The target is a putative head-tail joining protein from Acidovorax radicis.

Target sequence: MQAGRISLKCLLQQPSGAVDELQQPIPDDWVTIAEPWCDPVSQSGIEAIRAGADTSVVRVSMGMRARAGVTAAMRLVGKYSGTVYQIEAVLPDNRDRSRMFLVCKVVS

Starting binder sequence: MEITEEMLEKAYILLEEIMKENEAKEPLQMYIDMALSKALPNVDVKDSKEVTRIFMEYVKRKAQ

Co-folded model of the target and the binder:
Amino acid sequence: MQAGRISLKCLLQQPSGAVDELQQPIPDDWVTIAEPWCDPVSQSGIEAIRAGADTSVVRVSMGMRARAGVTAAMRLVGKYSGTVYQIEAVLPDNRDRSRMFLVCKVVS
Amino acid sequence: MEITEEMLEKAYILLEEIMKENEAKEPLQMYIDMALSKALPNVDVKDSKEVTRIFMEYVKRKAQ
């Protein structure tokens, strides 16, 4: 558990792979594969400018313990609030190899 | 899981502290997640929605 940072439990989820009668993926059917502690870093003004200055889109970088297999097809969900954080990028922490960052768009 | 008044008060104190330290600049839902994650770390995922509902009712009562 990290000291000195505000963190929350999230659900790390991937698509279930389930399909309907037409062999089409069932939308919004997710499987939780982990419950990481995530350290949010609010988007700075510089990051908002880089993202094309669309201030209606809220982005959060979520720091967590490094793990293999995290992809942009996955999402984080706030364990209690149910807030969905769609993963847009998976980045290593260049200052601490035991950590990683997930650049997320807040969807709900 | 049985949610006690003591658990709710612990989470509420944390919520106020976290919001004060961050000048309440983040969405409320994020602070709710932070407070409940720290106060109730062992809640099973299947119960998390109900726990959150109960806590939000508690917060409304305390704000009156």

All structures and binding effects described here come from computer modelling, not from measurement.

## Round 1

Binder S37 packs against target L8, K9 and W37 and hydrogen-bonds to the K9 backbone. What does S37A do?

It is predicted to be harmful. Alanine touches only target W37, and binder V51 loses contact with target Y80. The missing hydroxyl probably explains the cost.

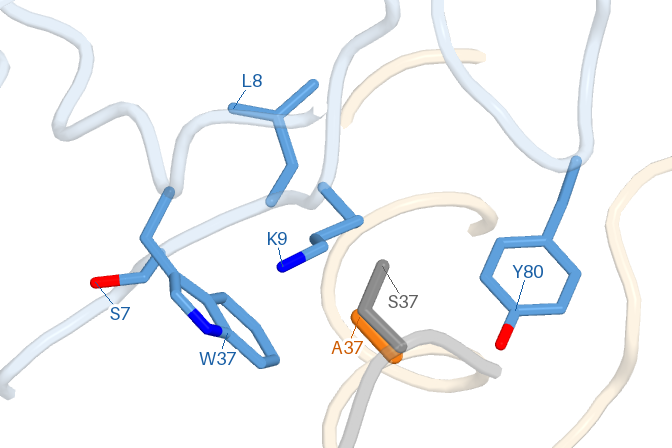
S37A near target L8, K9 and W37, with the old side chain gray, the new one orange and target residues blue. Each close-up shows one of several predicted models, with close polar atoms joined by dashes; the text follows the consensus of the predictions, so the two can differ.

## Round 2

The starting binder remains the working design. Its M34, in the second helix, lies against target I6, L8 and P40. How does M34P fare?

It ranks far worse, and the model cannot place the binder reliably. Proline lacks a backbone NH and probably distorts this helix.

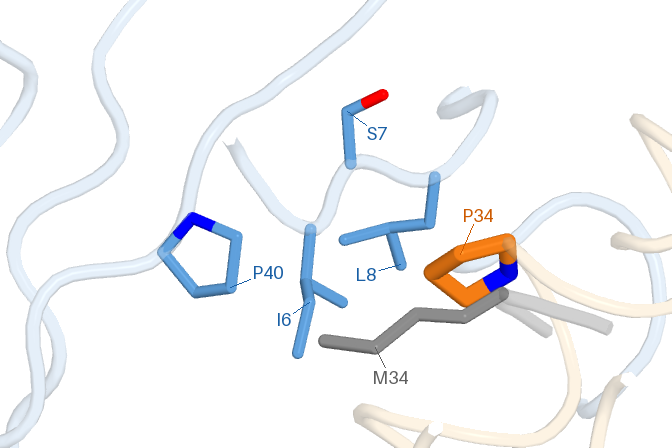
M34P overlaid on the earlier pose, with target I6, L8 and P40.

## Round 3

On the same helix, binder M30 contacts target P40, V60 and Y85. What follows from M30F?

The substitution is computed to be unfavorable. Phenylalanine keeps only the P40 contact, suggesting that a rigid ring cannot follow this surface as flexible methionine does.

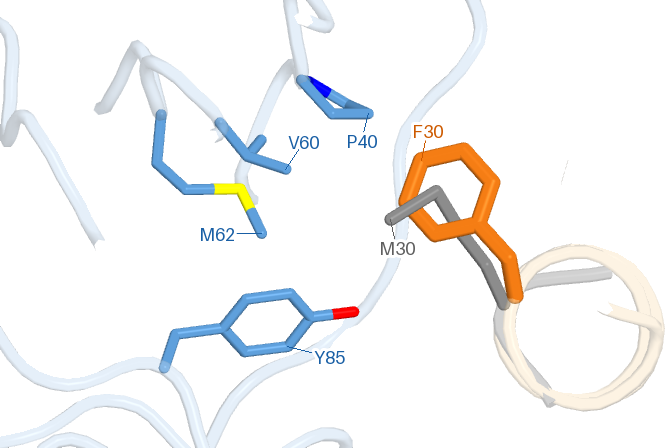
M30F with target P40, V60 and Y85.

## Round 4

Binder E26, in a loop, hydrogen-bonds to target S42. What is the effect of E26G?

It is predicted to be harmless, with no real gain, and is not kept. Glycine makes no lasting contact, so the bond seems to contribute little.

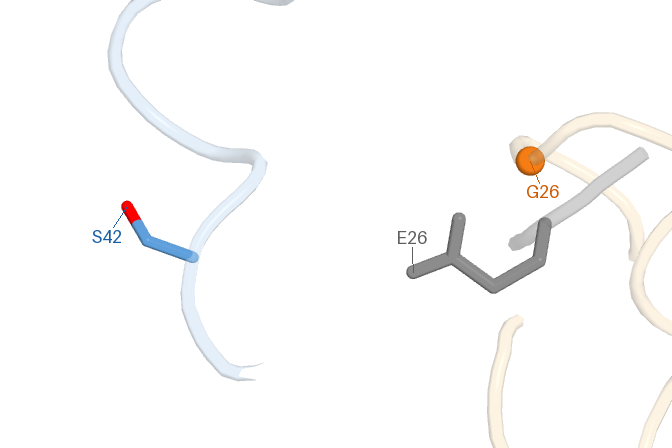
E26G beside target S42.

## Round 5

Binder L36 and V51 rest on target Y80, S37 bonds to the target K9 backbone, and D44 grazes target K79. How do L36K, S37D, D44E and V51W fare together?

They rank far worse, leaving the binding pose uncertain. New charges or tryptophan's bulk could disturb the fit, but no single substitution can be blamed.

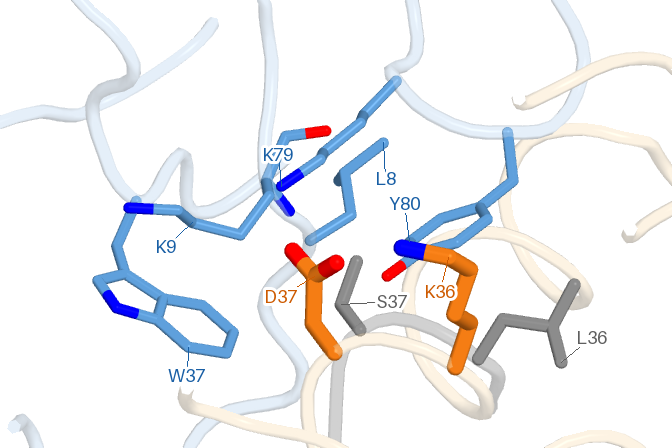
S37D and L36K overlaid on the earlier pose, with target K9, W37 and Y80.

## Round 6

Binder M34 covers target I6, L8 and P40. Binder L36 packs on target Y80, while the L40 backbone and T52 hydrogen-bond to that residue. What comes of combining M34E, L36I, L40T and T52V?

The set is computed to be highly unfavorable, and no dependable pose emerges. A charge on a nonpolar patch and the loss of threonine's hydroxyl are both plausible causes, but their effects cannot be separated.

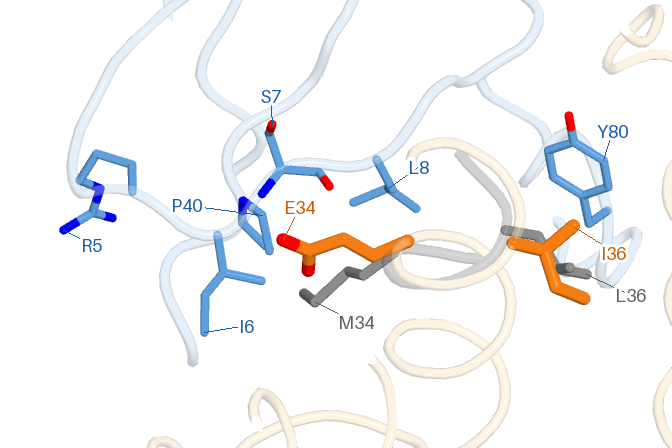
M34E and L36I overlaid on the earlier pose, with target I6, L8, P40 and Y80.

## Round 7

Binder D33 nestles against target L8, G78, Y80 and S81, hydrogen-bonding to the Y80 and S81 backbone and the S81 side chain. What does D33E do?

It is predicted to be very harmful, with no trustworthy pose. The charge is unchanged, so the extra carbon probably pushes the carboxylate out of register with its partners.

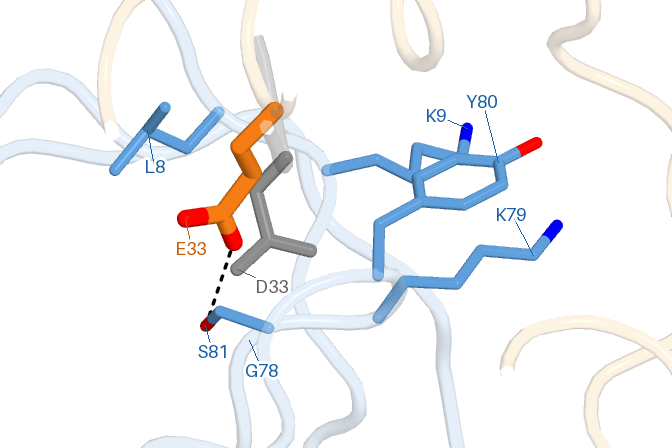
D33E with target L8, G78, Y80 and S81.

## Round 8

Binder L36, in the second helix, leans on target Y80. How does L36P rank?

It ranks far worse, and the binder's placement becomes uncertain. As at position 34, proline probably disrupts the helix, so this says little about leucine's own contact.

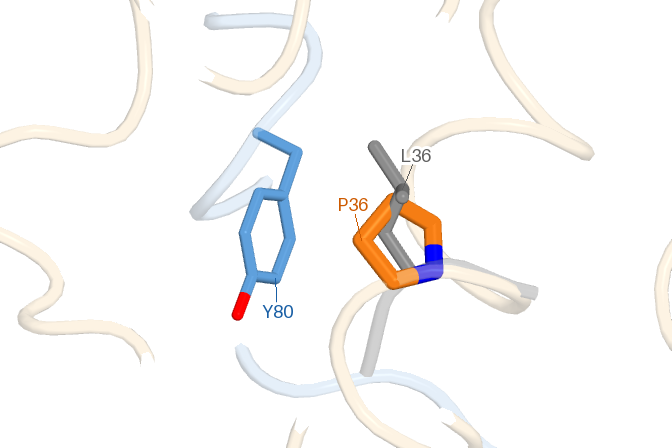
L36P overlaid on the earlier pose, with target Y80.

## Round 9

Binder D33 packs on target L8 and G78 and bonds to target Y80 and S81. What happens with D33L?

The computed effect is strongly unfavorable, and the model settles on no reliable pose. Leucine resembles aspartate in shape but has no side-chain hydrogen bonds to offer, which likely leaves the target's polar groups unsatisfied.

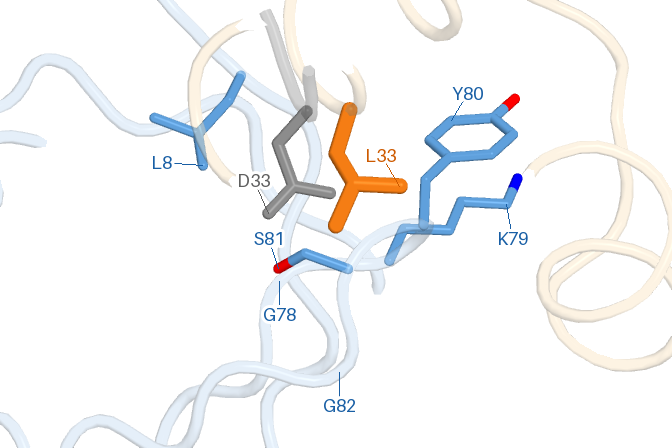
D33L overlaid on the earlier pose, with target L8, G78, Y80 and S81.

## Round 10

Binder K38, in the second helix, only brushes target R5, S7 and W37. What does the charge reversal K38D do?

It ranks about the same and is set aside. Aspartate makes no persistent contact, perhaps being too short to pair with target R5.

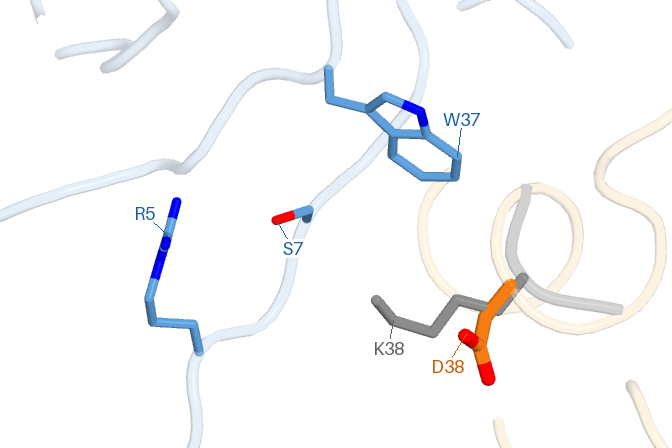
K38D with target R5, S7 and W37.

## Round 11

The working design is still the starting binder, whose E26 bonds to target S42. How does E26F fare?

It is predicted to be helpful and joins the working design. The ring packs on target P40, probably extending the nonpolar interface. Binder M30 gains target L8, binder E17 forms a salt bridge with target R5, and binder K38 bonds to the target G4 backbone, although binder I18 leaves target I6.

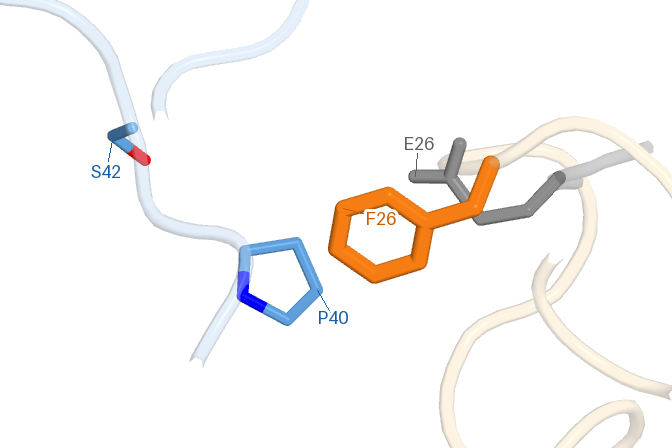
E26F with target P40 and S42.

## Round 12

Binder M34 still packs on target I6, L8 and P40. What does M34E do alone?

It ranks worse and is dropped. Glutamate touches target I6 and S7 and bonds to the S7 backbone, but loses L8 and P40. Some neighbors gain packing, while binder E17 and E21 lose their salt bridges to target R5. Placing a charge beside nonpolar residues may cost more than the new bond returns.

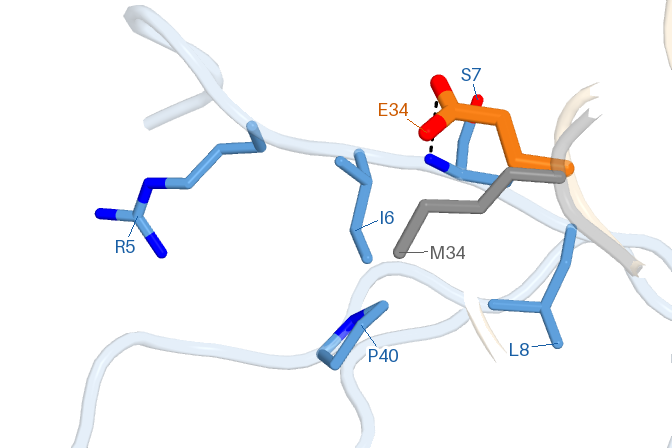
M34E with target I6, S7, L8 and P40.

## Round 13

Binder S48, in the third helix, packs on target K79 and Y80 and bonds to the K79 backbone. What is the effect of S48A?

It is computed to be favorable and is carried forward. Alanine gives up the bond but keeps both packing contacts. The contacts do not explain the gain, though alanine's preference for helices might.

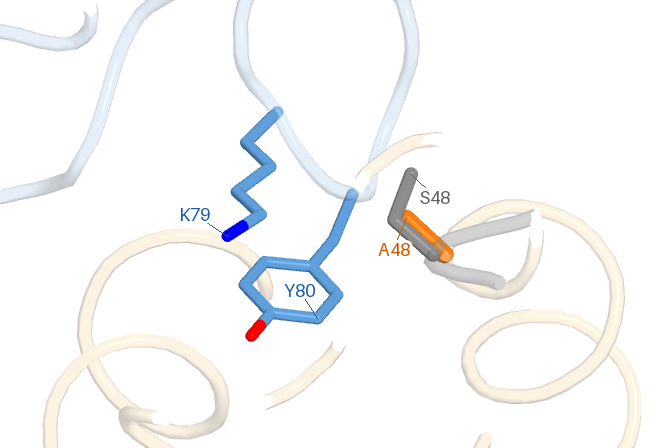
S48A with target K79 and Y80.

## Round 14

Binder E23 has no stable target contact, Q29 touches target S81, K38 bonds to the target G4 backbone, and D44 skims target K79. How do E23G, Q29N, K38R and D44K fare together?

The combination ranks better, and all four enter the working design. Binder N29 keeps target S81 and adds a hydrogen bond to target T83. Binder R38 packs on target R5 despite their like charges, while G23 and K44 remain peripheral. The new bond may help, but no substitution can be credited individually.

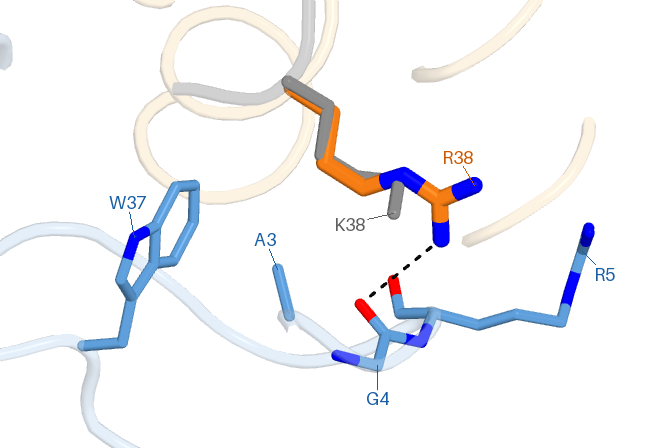
K38R with target A3, G4, R5 and W37.

## Round 15

Binder E21 forms a salt bridge with target R5, and N22 grazes target I6. Binder L36 packs on target Y80, to which the L40 backbone bonds. What do E21D, N22T, L36I and L40M do together?

They are predicted to be harmless but bring no gain, so the working design stands. The salt bridge disappears and binder M40 scarcely reaches target Y80, while T22 packs on target I6 and I36 retains Y80. Gains and losses may cancel.

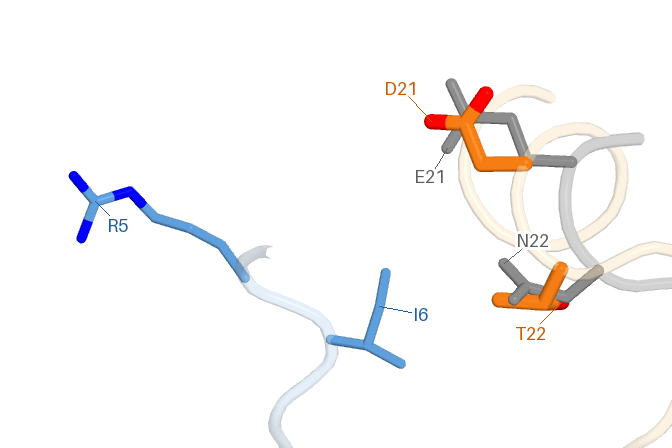
E21D and N22T with target R5 and I6.

## Round 16

Binder D33 still contacts target L8 and G78 and bonds to target Y80 and S81. How does D33N rank?

It ranks about level and is not adopted. Asparagine keeps those bonds and adds others to the target K9 and K79 backbone, while binder N29, M30 and V51 each lose a contact. Given the glutamate and leucine results, short length and hydrogen bonding appear to matter more than charge.

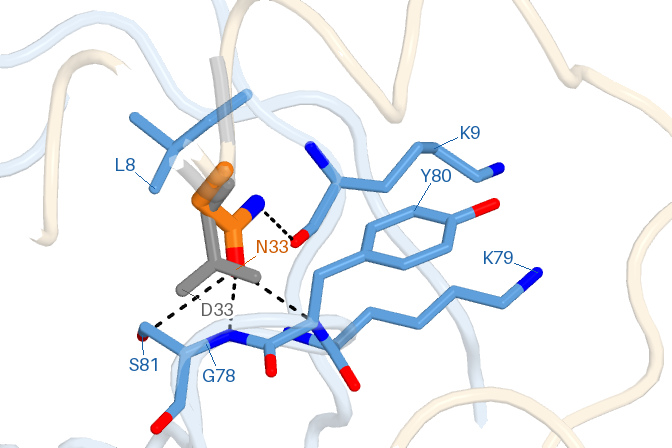
D33N with target K9, K79, Y80 and S81.

## Round 17

Binder M34 spans target I6, L8 and P40. What comes of M34S?

It is predicted to be helpful and is kept. Serine touches target I6 and bonds to the target S7 backbone. Binder E17 gains target A3, binder I18 gains target G4 and I6, and binder R38 no longer crowds target R5. Glutamate also bonded to S7, so serine's advantage may be doing so without bulk or charge.

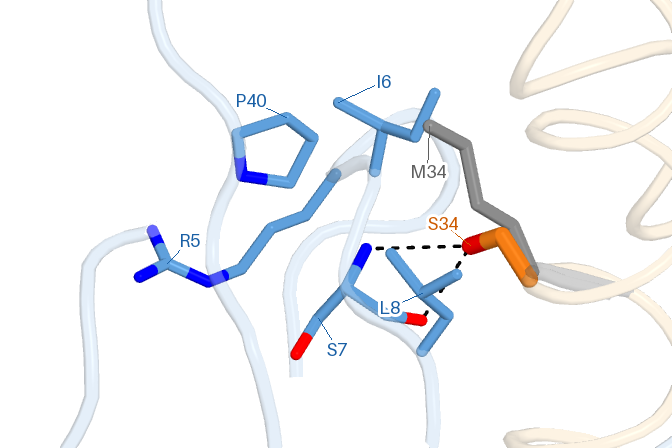
M34S with target R5, I6, S7, L8 and P40.

## What the target wants

The best design carries E23G, E26F, Q29N, M34S, K38R, D44K and S48A. It ranks far better than the start, and its interface is modelled with confidence.

Final binder sequence: MEITEEMLEKAYILLEEIMKENGAKFPLNMYIDSALSRALPNVKVKDAKEVTRIFMEYVKRKAQ

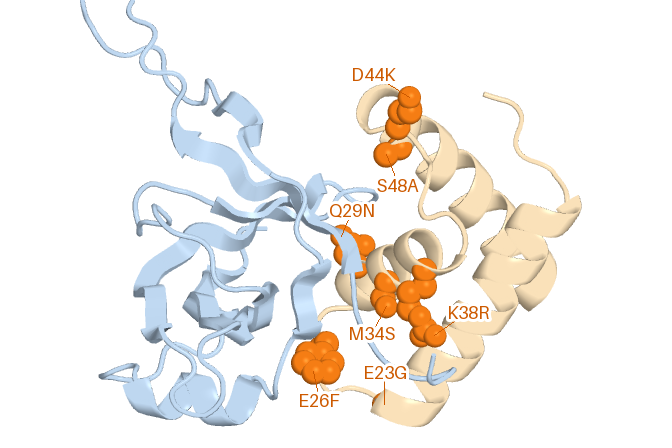
The final complex, with the target pale blue, the binder pale orange and side chains that differ from the start as orange spheres.

The predictions favor an intact second helix whose small polar side chains bond to the target's backbone: aspartate or asparagine at binder position 33 for target Y80 and S81, serine at 34 for target S7, and serine at 37 for target K9.

Beside these, they favor an aromatic ring at binder position 26 and flexible methionine at 30, covering the nonpolar patch around target I6, P40 and V60. Binder L36, V43, A48, V51 and T52 surround target Y80, with alanine preferred to serine at 48. Binder N29 bonds to target T83 and binder R38 to the backbone near the target's N-terminus, though these two arrived together and their separate value is unknown.

The predictions argue against proline in the second helix, a longer or nonpolar side chain at binder position 33, phenylalanine at 30, glutamate at 34, and removing the hydroxyl at 37.